Interviewer: What surface does this antibody Fv cover on its target, a DUF4926 domain-containing protein from an unclassified Chamaesiphon?

Designer: Mostly a stretch of beta strands, where glutamates lie among hydrophobic and aromatic side chains, with loops at the edges. Every structure and binding effect we discuss is a computed prediction, not a measurement.

Interviewer: The target sequence is: MKNPELFDVIELLIDLPAHSLCAGDRGAICEEYGNSQYEVEFTNSDGESIALVALSIDSFVIVWRSASKTWVPIAEKIQAILSALPEDNLSKVFEFARSVHNERISA

The starting design is: VH: QVQLKESGPGLVAPSQSLSITCTVSGFSISDYTANWVRQPPEKGLEWLGMIYQAGSRLYNSALKSRLSITKDNSKSQVFLKMNSLQTDDTARYYCAMINFKRKEYYWGQGTLVTVSA VL: NIMMTQSPSSLAVSAGEKVTMSCKSSQSLLIPGSDLNKFAWYQQKPGQSPKLLIYWASTRQSGVPDRFTGSGSGTDFTLTINSVQTEDLAVYYCHQFHTGSTFGGGTKLEIK

Folding the sequences together gives this model.
Amino acid sequence: MKNPELFDVIELLIDLPAHSLCAGDRGAICEEYGNSQYEVEFTNSDGESIALVALSIDSFVIVWRSASKTWVPIAEKIQAILSALPEDNLSKVFEFARSVHNERISA
Amino acid sequence: QVQLKESGPGLVAPSQSLSITCTVSGFSISDYTANWVRQPPEKGLEWLGMIYQAGSRLYNSALKSRLSITKDNSKSQVFLKMNSLQTDDTARYYCAMINFKRKEYYWGQGTLVTVSA
Amino acid sequence: NIMMTQSPSSLAVSAGEKVTMSCKSSQSLLIPGSDLNKFAWYQQKPGQSPKLLIYWASTRQSGVPDRFTGSGSGTDFTLTINSVQTEDLAVYYCHQFHTGSTFGGGTKLEIK
């Protein structure tokens, strides 16, 4: 997966209570620091800035790529998260995925 | 060669506005975060605000209502505007350009602005 | 706002001596999940613009002599000059860029 670039939209994988932000909240890359660190601007639904936060690449997933102007497919986002997980966590994900599959069949 | 040059009015009367231009040569300002910093005579440094590479702006909260920072990448210029000047706004005003990834940090010589009735 | 408190406000030493100066921030400057602090040290010699010495609390800027060492993390930071030279006469400012930006009040170093 390509490194984050300026203007890419990211989604948090962690809560940031000091900033009143939660996992799933989205922001845009506004600065590259090097060493896998980025400044991210979070906005409200009206586009107003609510926080500027320095984040490690491990704290988020890219959801929209500015260079290509494309949304990242959900399967690619899932793969990006899974590639960093240890075996124990992968087993938990597999169990959940199997559960979701069973729900689909029974619906 | 890299050069940053602040250009400002020198002397300003109280209640007027200040406009300073930082003109850059030697690199593209679109790759840099720009900062404005001032220093009153014989006093310390005071950060005024910044404009990130991506264009987001951030200001010193005590001065935010009086400040505006903009840039024009095509002209290699960064602009500071400050309204409602008072005598305690007398200072040397600096622009500084930062690229964190390339570890490049440049300061101008600063321009003196005196606010006097 | 994050407050930055430097100490001492001034000191005088002889060339060759070791100098240590302190800066404390009112909040942690650490990026969560990393060992990086949004903290820098600047040197300002008389009549000159400020010059970056140390970025990320401990990373020496290119061209800065090895005698300058930055250390500390979180809220407590130290600049050490191991063998002071006469050209080190300056005011030294600490700088946070974690939330907005704030400079400390400065430490004036004089050489006897």

Numbering runs sequentially along each chain. H: and L: mark the antibody's heavy and light chains, and unprefixed residues are the target's. Does L:p.Pro32Val/L:p.Leu36Tyr cost us any binding?

Designer: No, it gains predicted binding. In CDR-L1, L:Pro32 has no steady contact, whereas valine rests against Leu16. L:Tyr36 keeps the leucine's contact with Gln37 and also reaches Asn35. Both plausibly extend coverage onto the target's loops, though I can't divide the credit. This variant becomes the current lead.

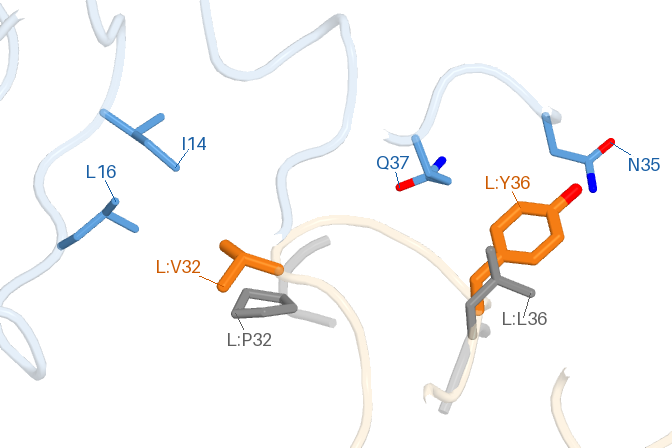
L:p.Pro32Val/L:p.Leu36Tyr near Leu16, Asn35 and Gln37, with old side chains gray, new ones orange and target residues blue. Only one of the repeated predictions is pictured each time, with dashes for its possible hydrogen bonds; the text counts only contacts that most of the models share.

Interviewer: Gain, loss or no change from H:p.Ser56Val/L:p.Lys38Leu?

Designer: A predicted gain. In CDR-H2, valine trades the serine's hydrogen bond to Glu41 for packing against Cys30, Glu41 and Leu52. In CDR-L1, leucine stays against Tyr33, giving up the lysine's hydrogen bond there, its Ala54 contact and its salt bridge to Glu39. L:Phe97 also meets Tyr33 now. Burying polar groups is costly, so nonpolar packing may pay better here. Both replacements join the current lead.

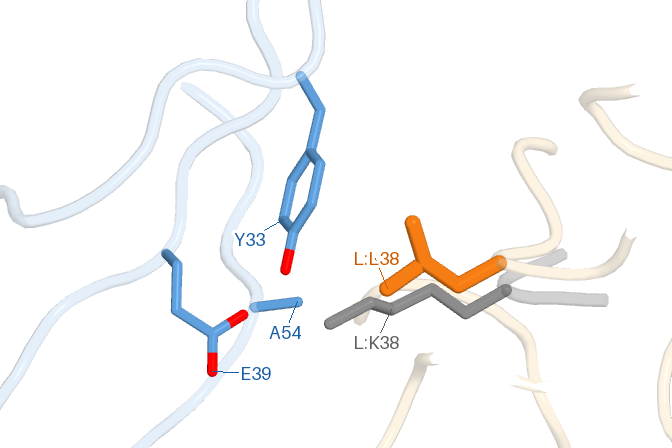
L:p.Lys38Leu beside Tyr33, Glu39 and Ala54.

Interviewer: H:p.Lys101Leu/L:p.Leu38Ile: good idea or bad idea?

Designer: Bad idea, as modelled; binding drops. In CDR-H3, leucine lies against Glu32 where the lysine touches Gly34, removing a positive charge beside an acidic residue. L:Ile38 only grazes Tyr33 and Ala54, perhaps because it branches closer to the backbone than leucine. We keep neither.

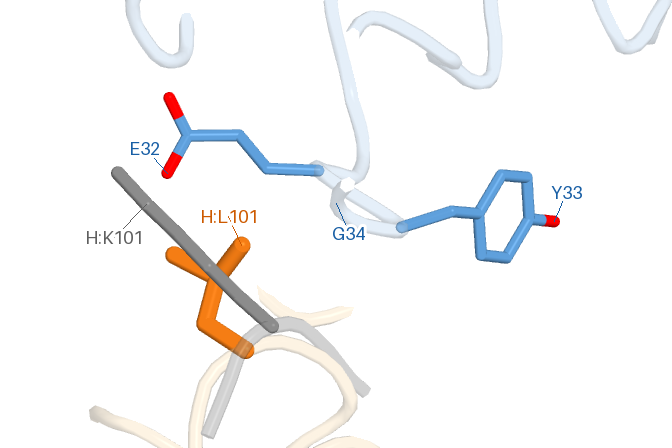
H:p.Lys101Leu with Glu32, Tyr33 and Gly34.

Interviewer: Do we pay anything for H:p.Tyr52Ala/H:p.Ala54Leu?

Designer: Yes, much predicted binding is lost. H:Tyr52 in CDR-H2 spans Cys30, Glu31, Glu39 and Leu52, while alanine scarcely reaches Cys30. H:Leu54 touches Leu6 and Phe7 but loses the alanine's backbone hydrogen bond with Cys30, and H:Gln53 loses its backbone bond to Glu31. The loop seems to come unseated, and the current lead stays.

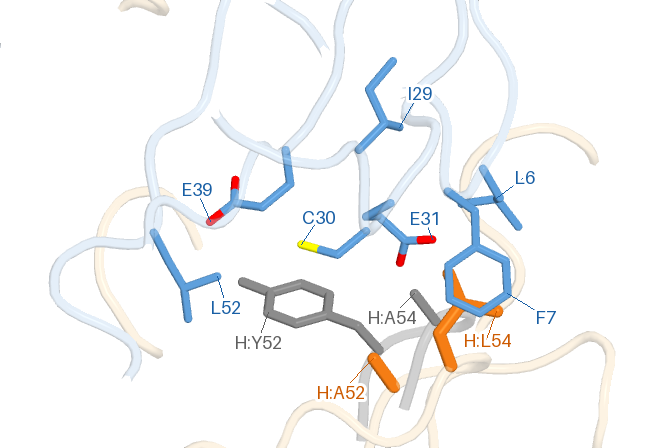
H:p.Tyr52Ala/H:p.Ala54Leu among Phe7, Cys30, Glu31 and Glu39.

Interviewer: Gain, loss or no change with H:p.Val56Trp/L:p.Tyr36Val?

Designer: A large computed loss, so neither stays. Tryptophan exchanges Leu52 for Phe7 and hydrogen-bonds to Glu41, but the backbone bonds of H:Gln53 and H:Ala54 disappear, suggesting its bulk displaces CDR-H2. Meanwhile, L:Val36 keeps Gln37 and gives up Asn35.

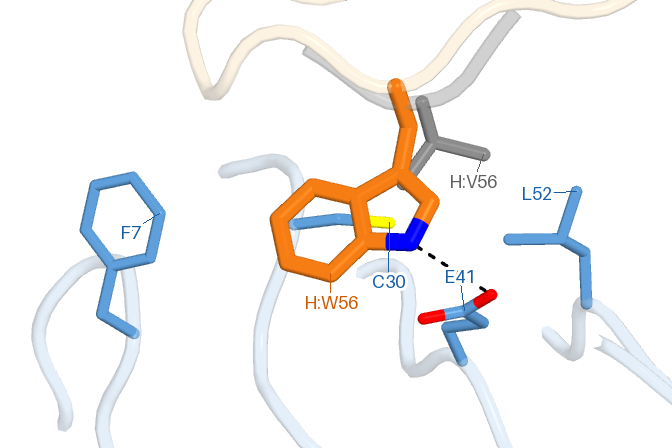
H:p.Val56Trp near Phe7, Cys30, Glu41 and Leu52.

Interviewer: Is H:p.Gln53Arg/H:p.Ala54Ser a good idea or a bad one?

Designer: Neither, really. Predicted binding holds about steady. Arginine replaces the glutamine's hydrogen bonds to Glu31 with salt bridges to Glu31 and Glu32. Serine stays against Phe7 and Cys30 and adds Leu6, but lacks the backbone bond. The new charge pairs may offset the lost bonds. The current lead is unchanged.

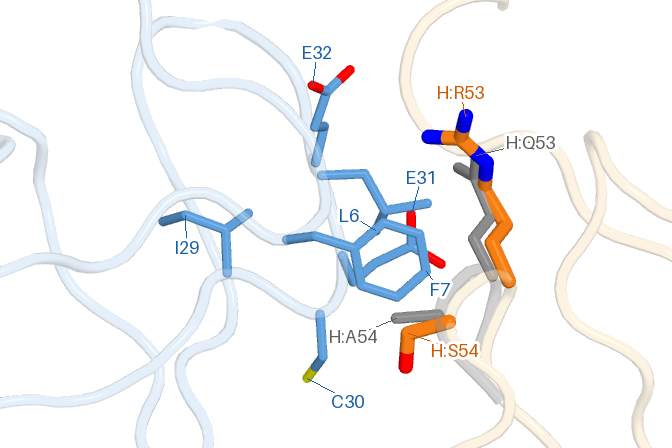
H:p.Gln53Arg/H:p.Ala54Ser with Phe7, Cys30, Glu31 and Glu32.

Interviewer: Does L:p.Val32Glu/L:p.Tyr36Ile cost us anything?

Designer: Yes, modelled binding falls. Glutamate only brushes Leu16 and its surroundings, and a charge is probably a poor substitute for valine beside that greasy side chain. Isoleucine holds Gln37 without reaching Asn35, and L:Trp56 slips off Tyr33 and Gln37. We set this variant aside.

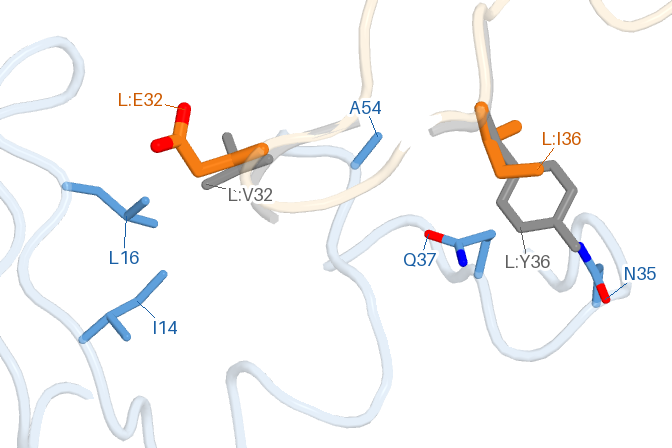
L:p.Val32Glu/L:p.Tyr36Ile near Ile14, Leu16, Asn35 and Gln37.

Interviewer: Gain, loss or no change from H:p.Leu58Glu/H:p.Phe100Ala?

Designer: A predicted loss. H:Glu58 still touches Leu52, but puts an acid where leucine offers a nonpolar partner. In CDR-H3, the phenylalanine covers Glu31 and Tyr33, and alanine retains only Tyr33. H:Gln53's backbone bond goes too. Either replacement could be responsible, and neither is kept.

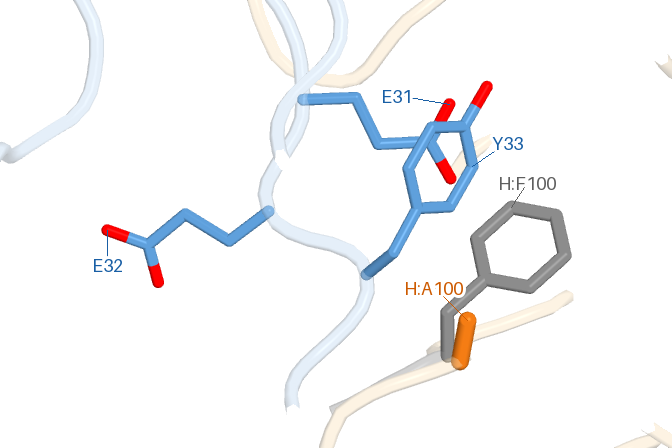
H:p.Phe100Ala beside Glu31, Glu32 and Tyr33.

Interviewer: H:p.Tyr52Leu/L:p.Ile31Arg, good idea or bad?

Designer: Bad; predicted affinity drops sharply. The variant gives up the tyrosine ring over Cys30 and Glu31, along with the CDR-L1 isoleucine lying against Gln37, Ala54 and Leu55. The model can't place it reliably, so there are no new contacts to explain the result. The current lead stands.

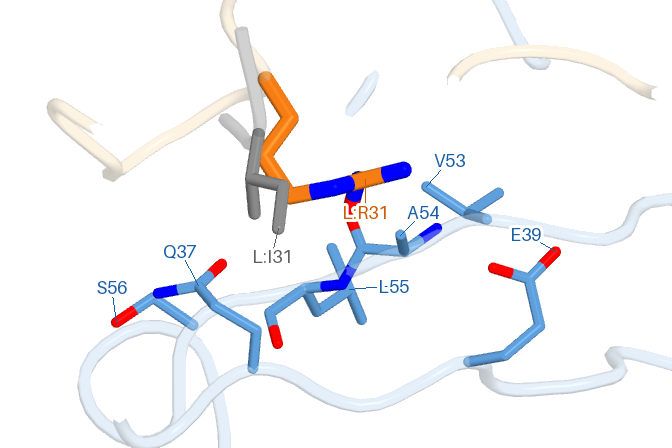
L:p.Ile31Arg with Gln37, Ala54, Leu55 and Ser56.

Interviewer: Is there a binding cost to H:p.Ala54Val/L:p.Ile31Leu?

Designer: Yes, a large one in the prediction. L:Leu31 keeps the isoleucine's partners and adds Ser56. H:Val54 keeps Phe7 and Cys30 and adds Leu6, yet the CDR-H2 backbone bonds to Cys30 and Glu31 vanish. I suspect crowding at H:54, though the variant doesn't isolate it. We drop both.

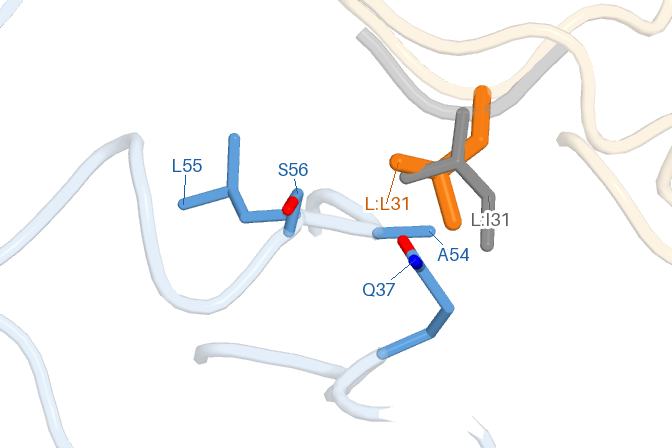
L:p.Ile31Leu against Gln37, Ala54, Leu55 and Ser56.

Interviewer: And H:p.Ala54Ile/L:p.Ile31Pro: gain, loss or no change?

Designer: Loss, as computed. H:Ile54 touches Phe7 and Cys30, but those same backbone bonds break, again suggesting too little room. Proline keeps Ala54 and Leu55 and releases Gln37, which L:Ser34 now hydrogen-bonds. The contacts don't clearly explain why this loss is milder than the previous one. Neither carries forward.

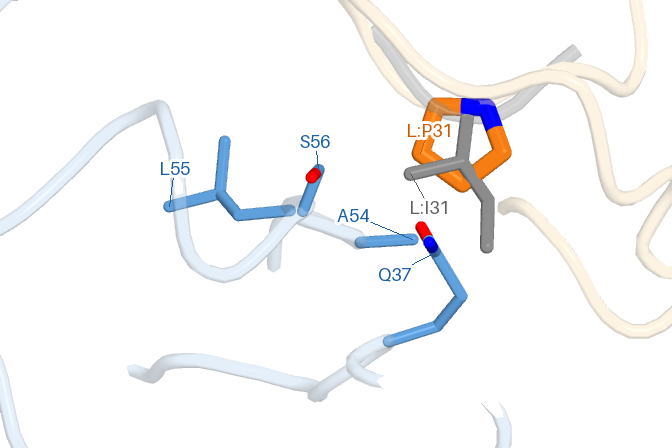
L:p.Ile31Pro near Gln37, Ala54 and Leu55.

Interviewer: Good idea or bad idea, H:p.Tyr52Asn/H:p.Ala54Phe?

Designer: Bad idea; modelled binding falls a long way. Asparagine just skims Cys30 and Glu31, without the tyrosine's reach. Phenylalanine extends to Ala28 while touching Phe7 and Cys30, but both backbone bonds are lost. Extra bulk at H:54 apparently can't replace the ring at H:52. We stay with the current lead.

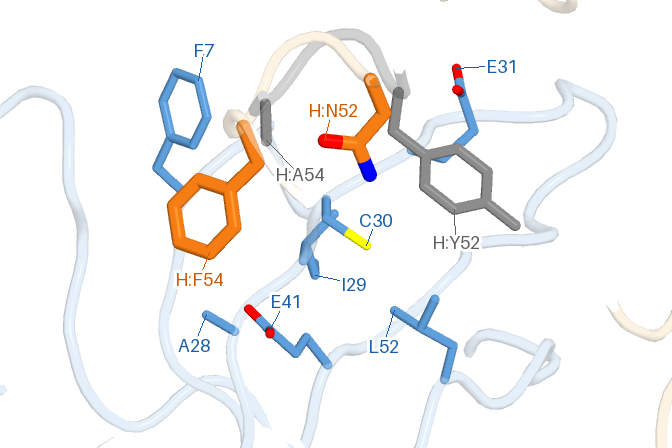
H:p.Tyr52Asn/H:p.Ala54Phe among Phe7, Ala28, Cys30 and Glu31.

Interviewer: Does H:p.Tyr52Arg/L:p.Trp56Tyr cost us binding?

Designer: Yes, heavily, by the prediction. Arginine forms salt bridges with Glu31 and Glu39 and hydrogen-bonds to Tyr33, but abandons Cys30 and Leu52, and the CDR-H2 backbone bonds go. In CDR-L2, tyrosine trades the tryptophan's packing on Tyr33 and Gln37 for hydrogen bonds to the backbone of Tyr33 and Gly34. Matching charges seems no substitute for fitting the surface, and both are discarded.

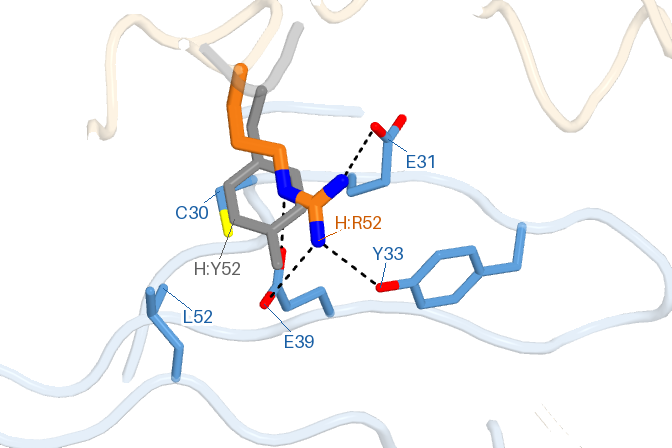
H:p.Tyr52Arg with Glu31, Tyr33 and Glu39.

Interviewer: Gain, loss or no change from H:p.Tyr52Glu/H:p.Leu58Phe?

Designer: A steep predicted loss. Glutamate removes the ring and sits close to Glu31 and Glu39, where like charges should repel. H:Phe58 makes no lasting contact, unlike the leucine on Leu52. Both backbone bonds are missing again, and the current lead remains.

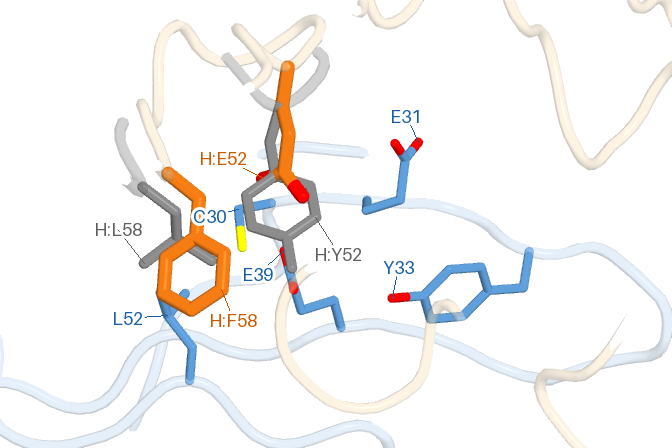
H:p.Tyr52Glu/H:p.Leu58Phe near Glu31, Glu39 and Leu52.

Interviewer: What about H:p.Gln53Lys/H:p.Ala54Tyr, good idea or bad?

Designer: Bad, with computed binding far lower. Lysine keeps Leu6 and swaps the glutamine's hydrogen bonds for a salt bridge to Glu31. Tyrosine touches Phe7 and Cys30 without the backbone bond, while H:Tyr52 and H:Val56 both lose Cys30. Since arginine with serine is tolerated here, the bulky ring is the likelier cause. We keep neither.

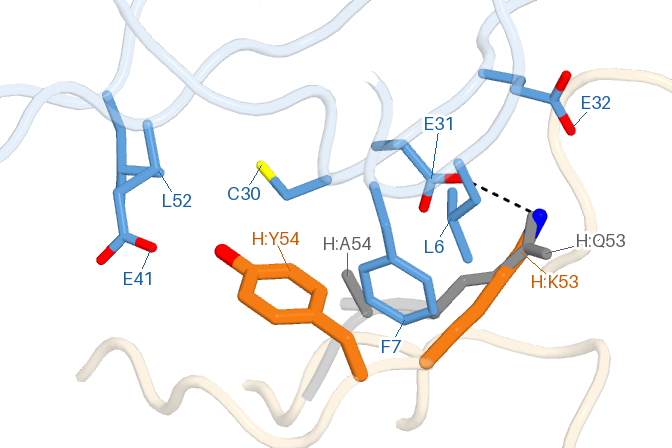
H:p.Gln53Lys/H:p.Ala54Tyr beside Leu6, Phe7, Cys30 and Glu31.

Interviewer: Do we give up any binding with H:p.Ala54Leu/H:p.Lys101Ser?

Designer: Yes, predicted binding declines. Leucine again meets Leu6 and Phe7 at the expense of Cys30 and the backbone bonds. Serine, short and uncharged, hardly reaches Gly34 or Glu32. The earlier H:Leu54 variant fares worse still, hinting that removing H:Tyr52 costs more than removing H:Lys101. The current lead stays.

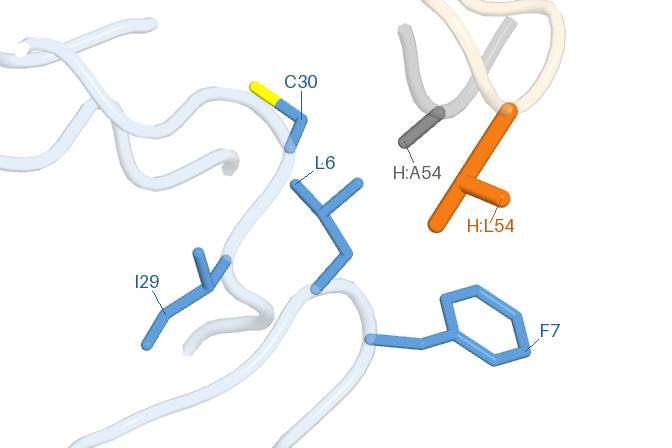
H:p.Ala54Leu near Leu6, Phe7 and Cys30.

Interviewer: Gain, loss or no change from H:p.Thr33Ala/L:p.Phe97Tyr?

Designer: Gain, in the model. In CDR-H1, alanine gives up the threonine's hydrogen bond to Glu31 and only grazes it. In CDR-L3, tyrosine rests on Tyr33 as phenylalanine does. Elsewhere, H:Lys103 gains a hydrogen bond to Tyr33's backbone. CDR-H3 may settle better, but the contacts don't show which replacement helps. Both enter the current lead.

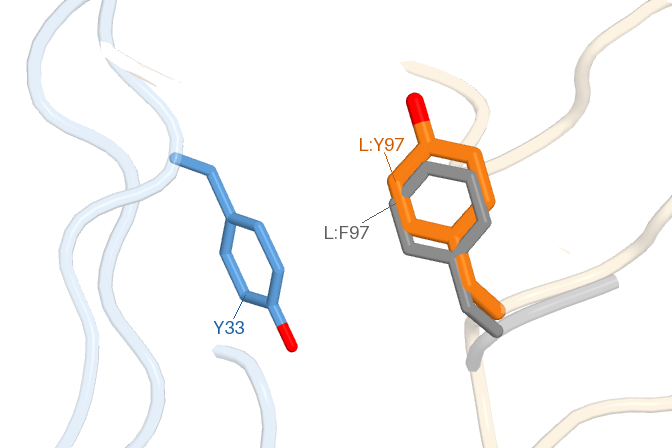
L:p.Phe97Tyr beside Tyr33.

Interviewer: H:p.Tyr52Phe/L:p.Ser34Arg: good idea or bad idea?

Designer: Bad idea; expected affinity drops sharply. Phenylalanine keeps Cys30 and Glu31 but loses Glu39 and Leu52. In CDR-L1, arginine merely brushes Gln37 and Ser56, like the serine. The binder shifts on the target, and H:Lys103 loses its bond to Tyr33. The tyrosine's hydroxyl, which bonds to Glu39 in the starting design, may help set the pose, though the arginine could contribute. Neither is kept.

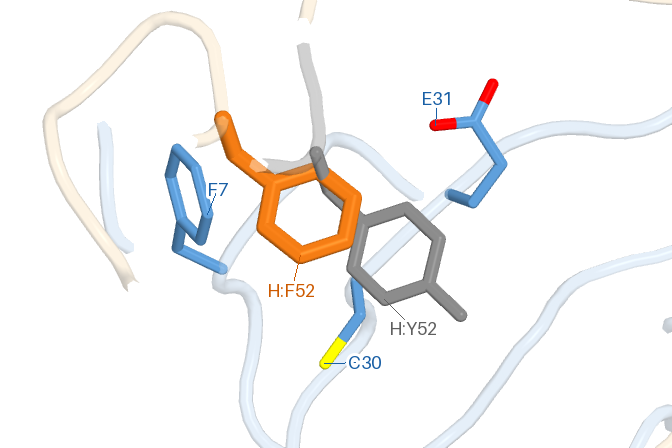
H:p.Tyr52Phe near Phe7, Cys30 and Glu31, with the previous binder laid onto the new pose.

Interviewer: Which design comes out best overall?

Designer: The one carrying H:p.Thr33Ala/H:p.Ser56Val/L:p.Pro32Val/L:p.Leu36Tyr/L:p.Lys38Leu/L:p.Phe97Tyr. Its predicted binding is far better than the starting design's, and its interface is modelled with confidence.

Its sequence is: VH: QVQLKESGPGLVAPSQSLSITCTVSGFSISDYAANWVRQPPEKGLEWLGMIYQAGVRLYNSALKSRLSITKDNSKSQVFLKMNSLQTDDTARYYCAMINFKRKEYYWGQGTLVTVSA VL: NIMMTQSPSSLAVSAGEKVTMSCKSSQSLLIVGSDYNLFAWYQQKPGQSPKLLIYWASTRQSGVPDRFTGSGSGTDFTLTINSVQTEDLAVYYCHQYHTGSTFGGGTKLEIK

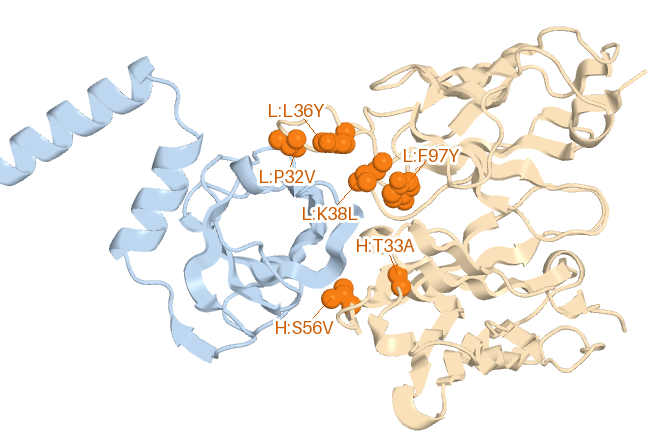
The whole final complex, with the target pale blue, the binder pale orange and side chains that differ from the start as orange spheres.

Interviewer: So what does this target want from a binder?

Designer: Replacements come in pairs, so single positions are inferences. The predictions favor CDR-H2 seated closely on Cys30 and Glu31: tyrosine at H:52, a very small residue at H:54 and a compact hydrophobic one at H:56. H:Gln53 and H:Ala54 supply backbone hydrogen bonds, and H:Leu58 covers Leu52.

Around Tyr33, they favor aromatic and nonpolar packing from H:Phe100, L:Leu38, L:Trp56 and L:Tyr97, with H:Lys101 near Glu32 and H:Lys103 bonding to the target's backbone. At the edge, they favor L:Ile31 against Ala54 and Leu55, L:Val32 against Leu16, and L:Tyr36 reaching Asn35 and Gln37.

They argue against replacing H:Tyr52, adding bulk at H:54 or H:56, placing acids beside glutamates or leucines, and trading close packing for salt bridges simply because the surface is acidic.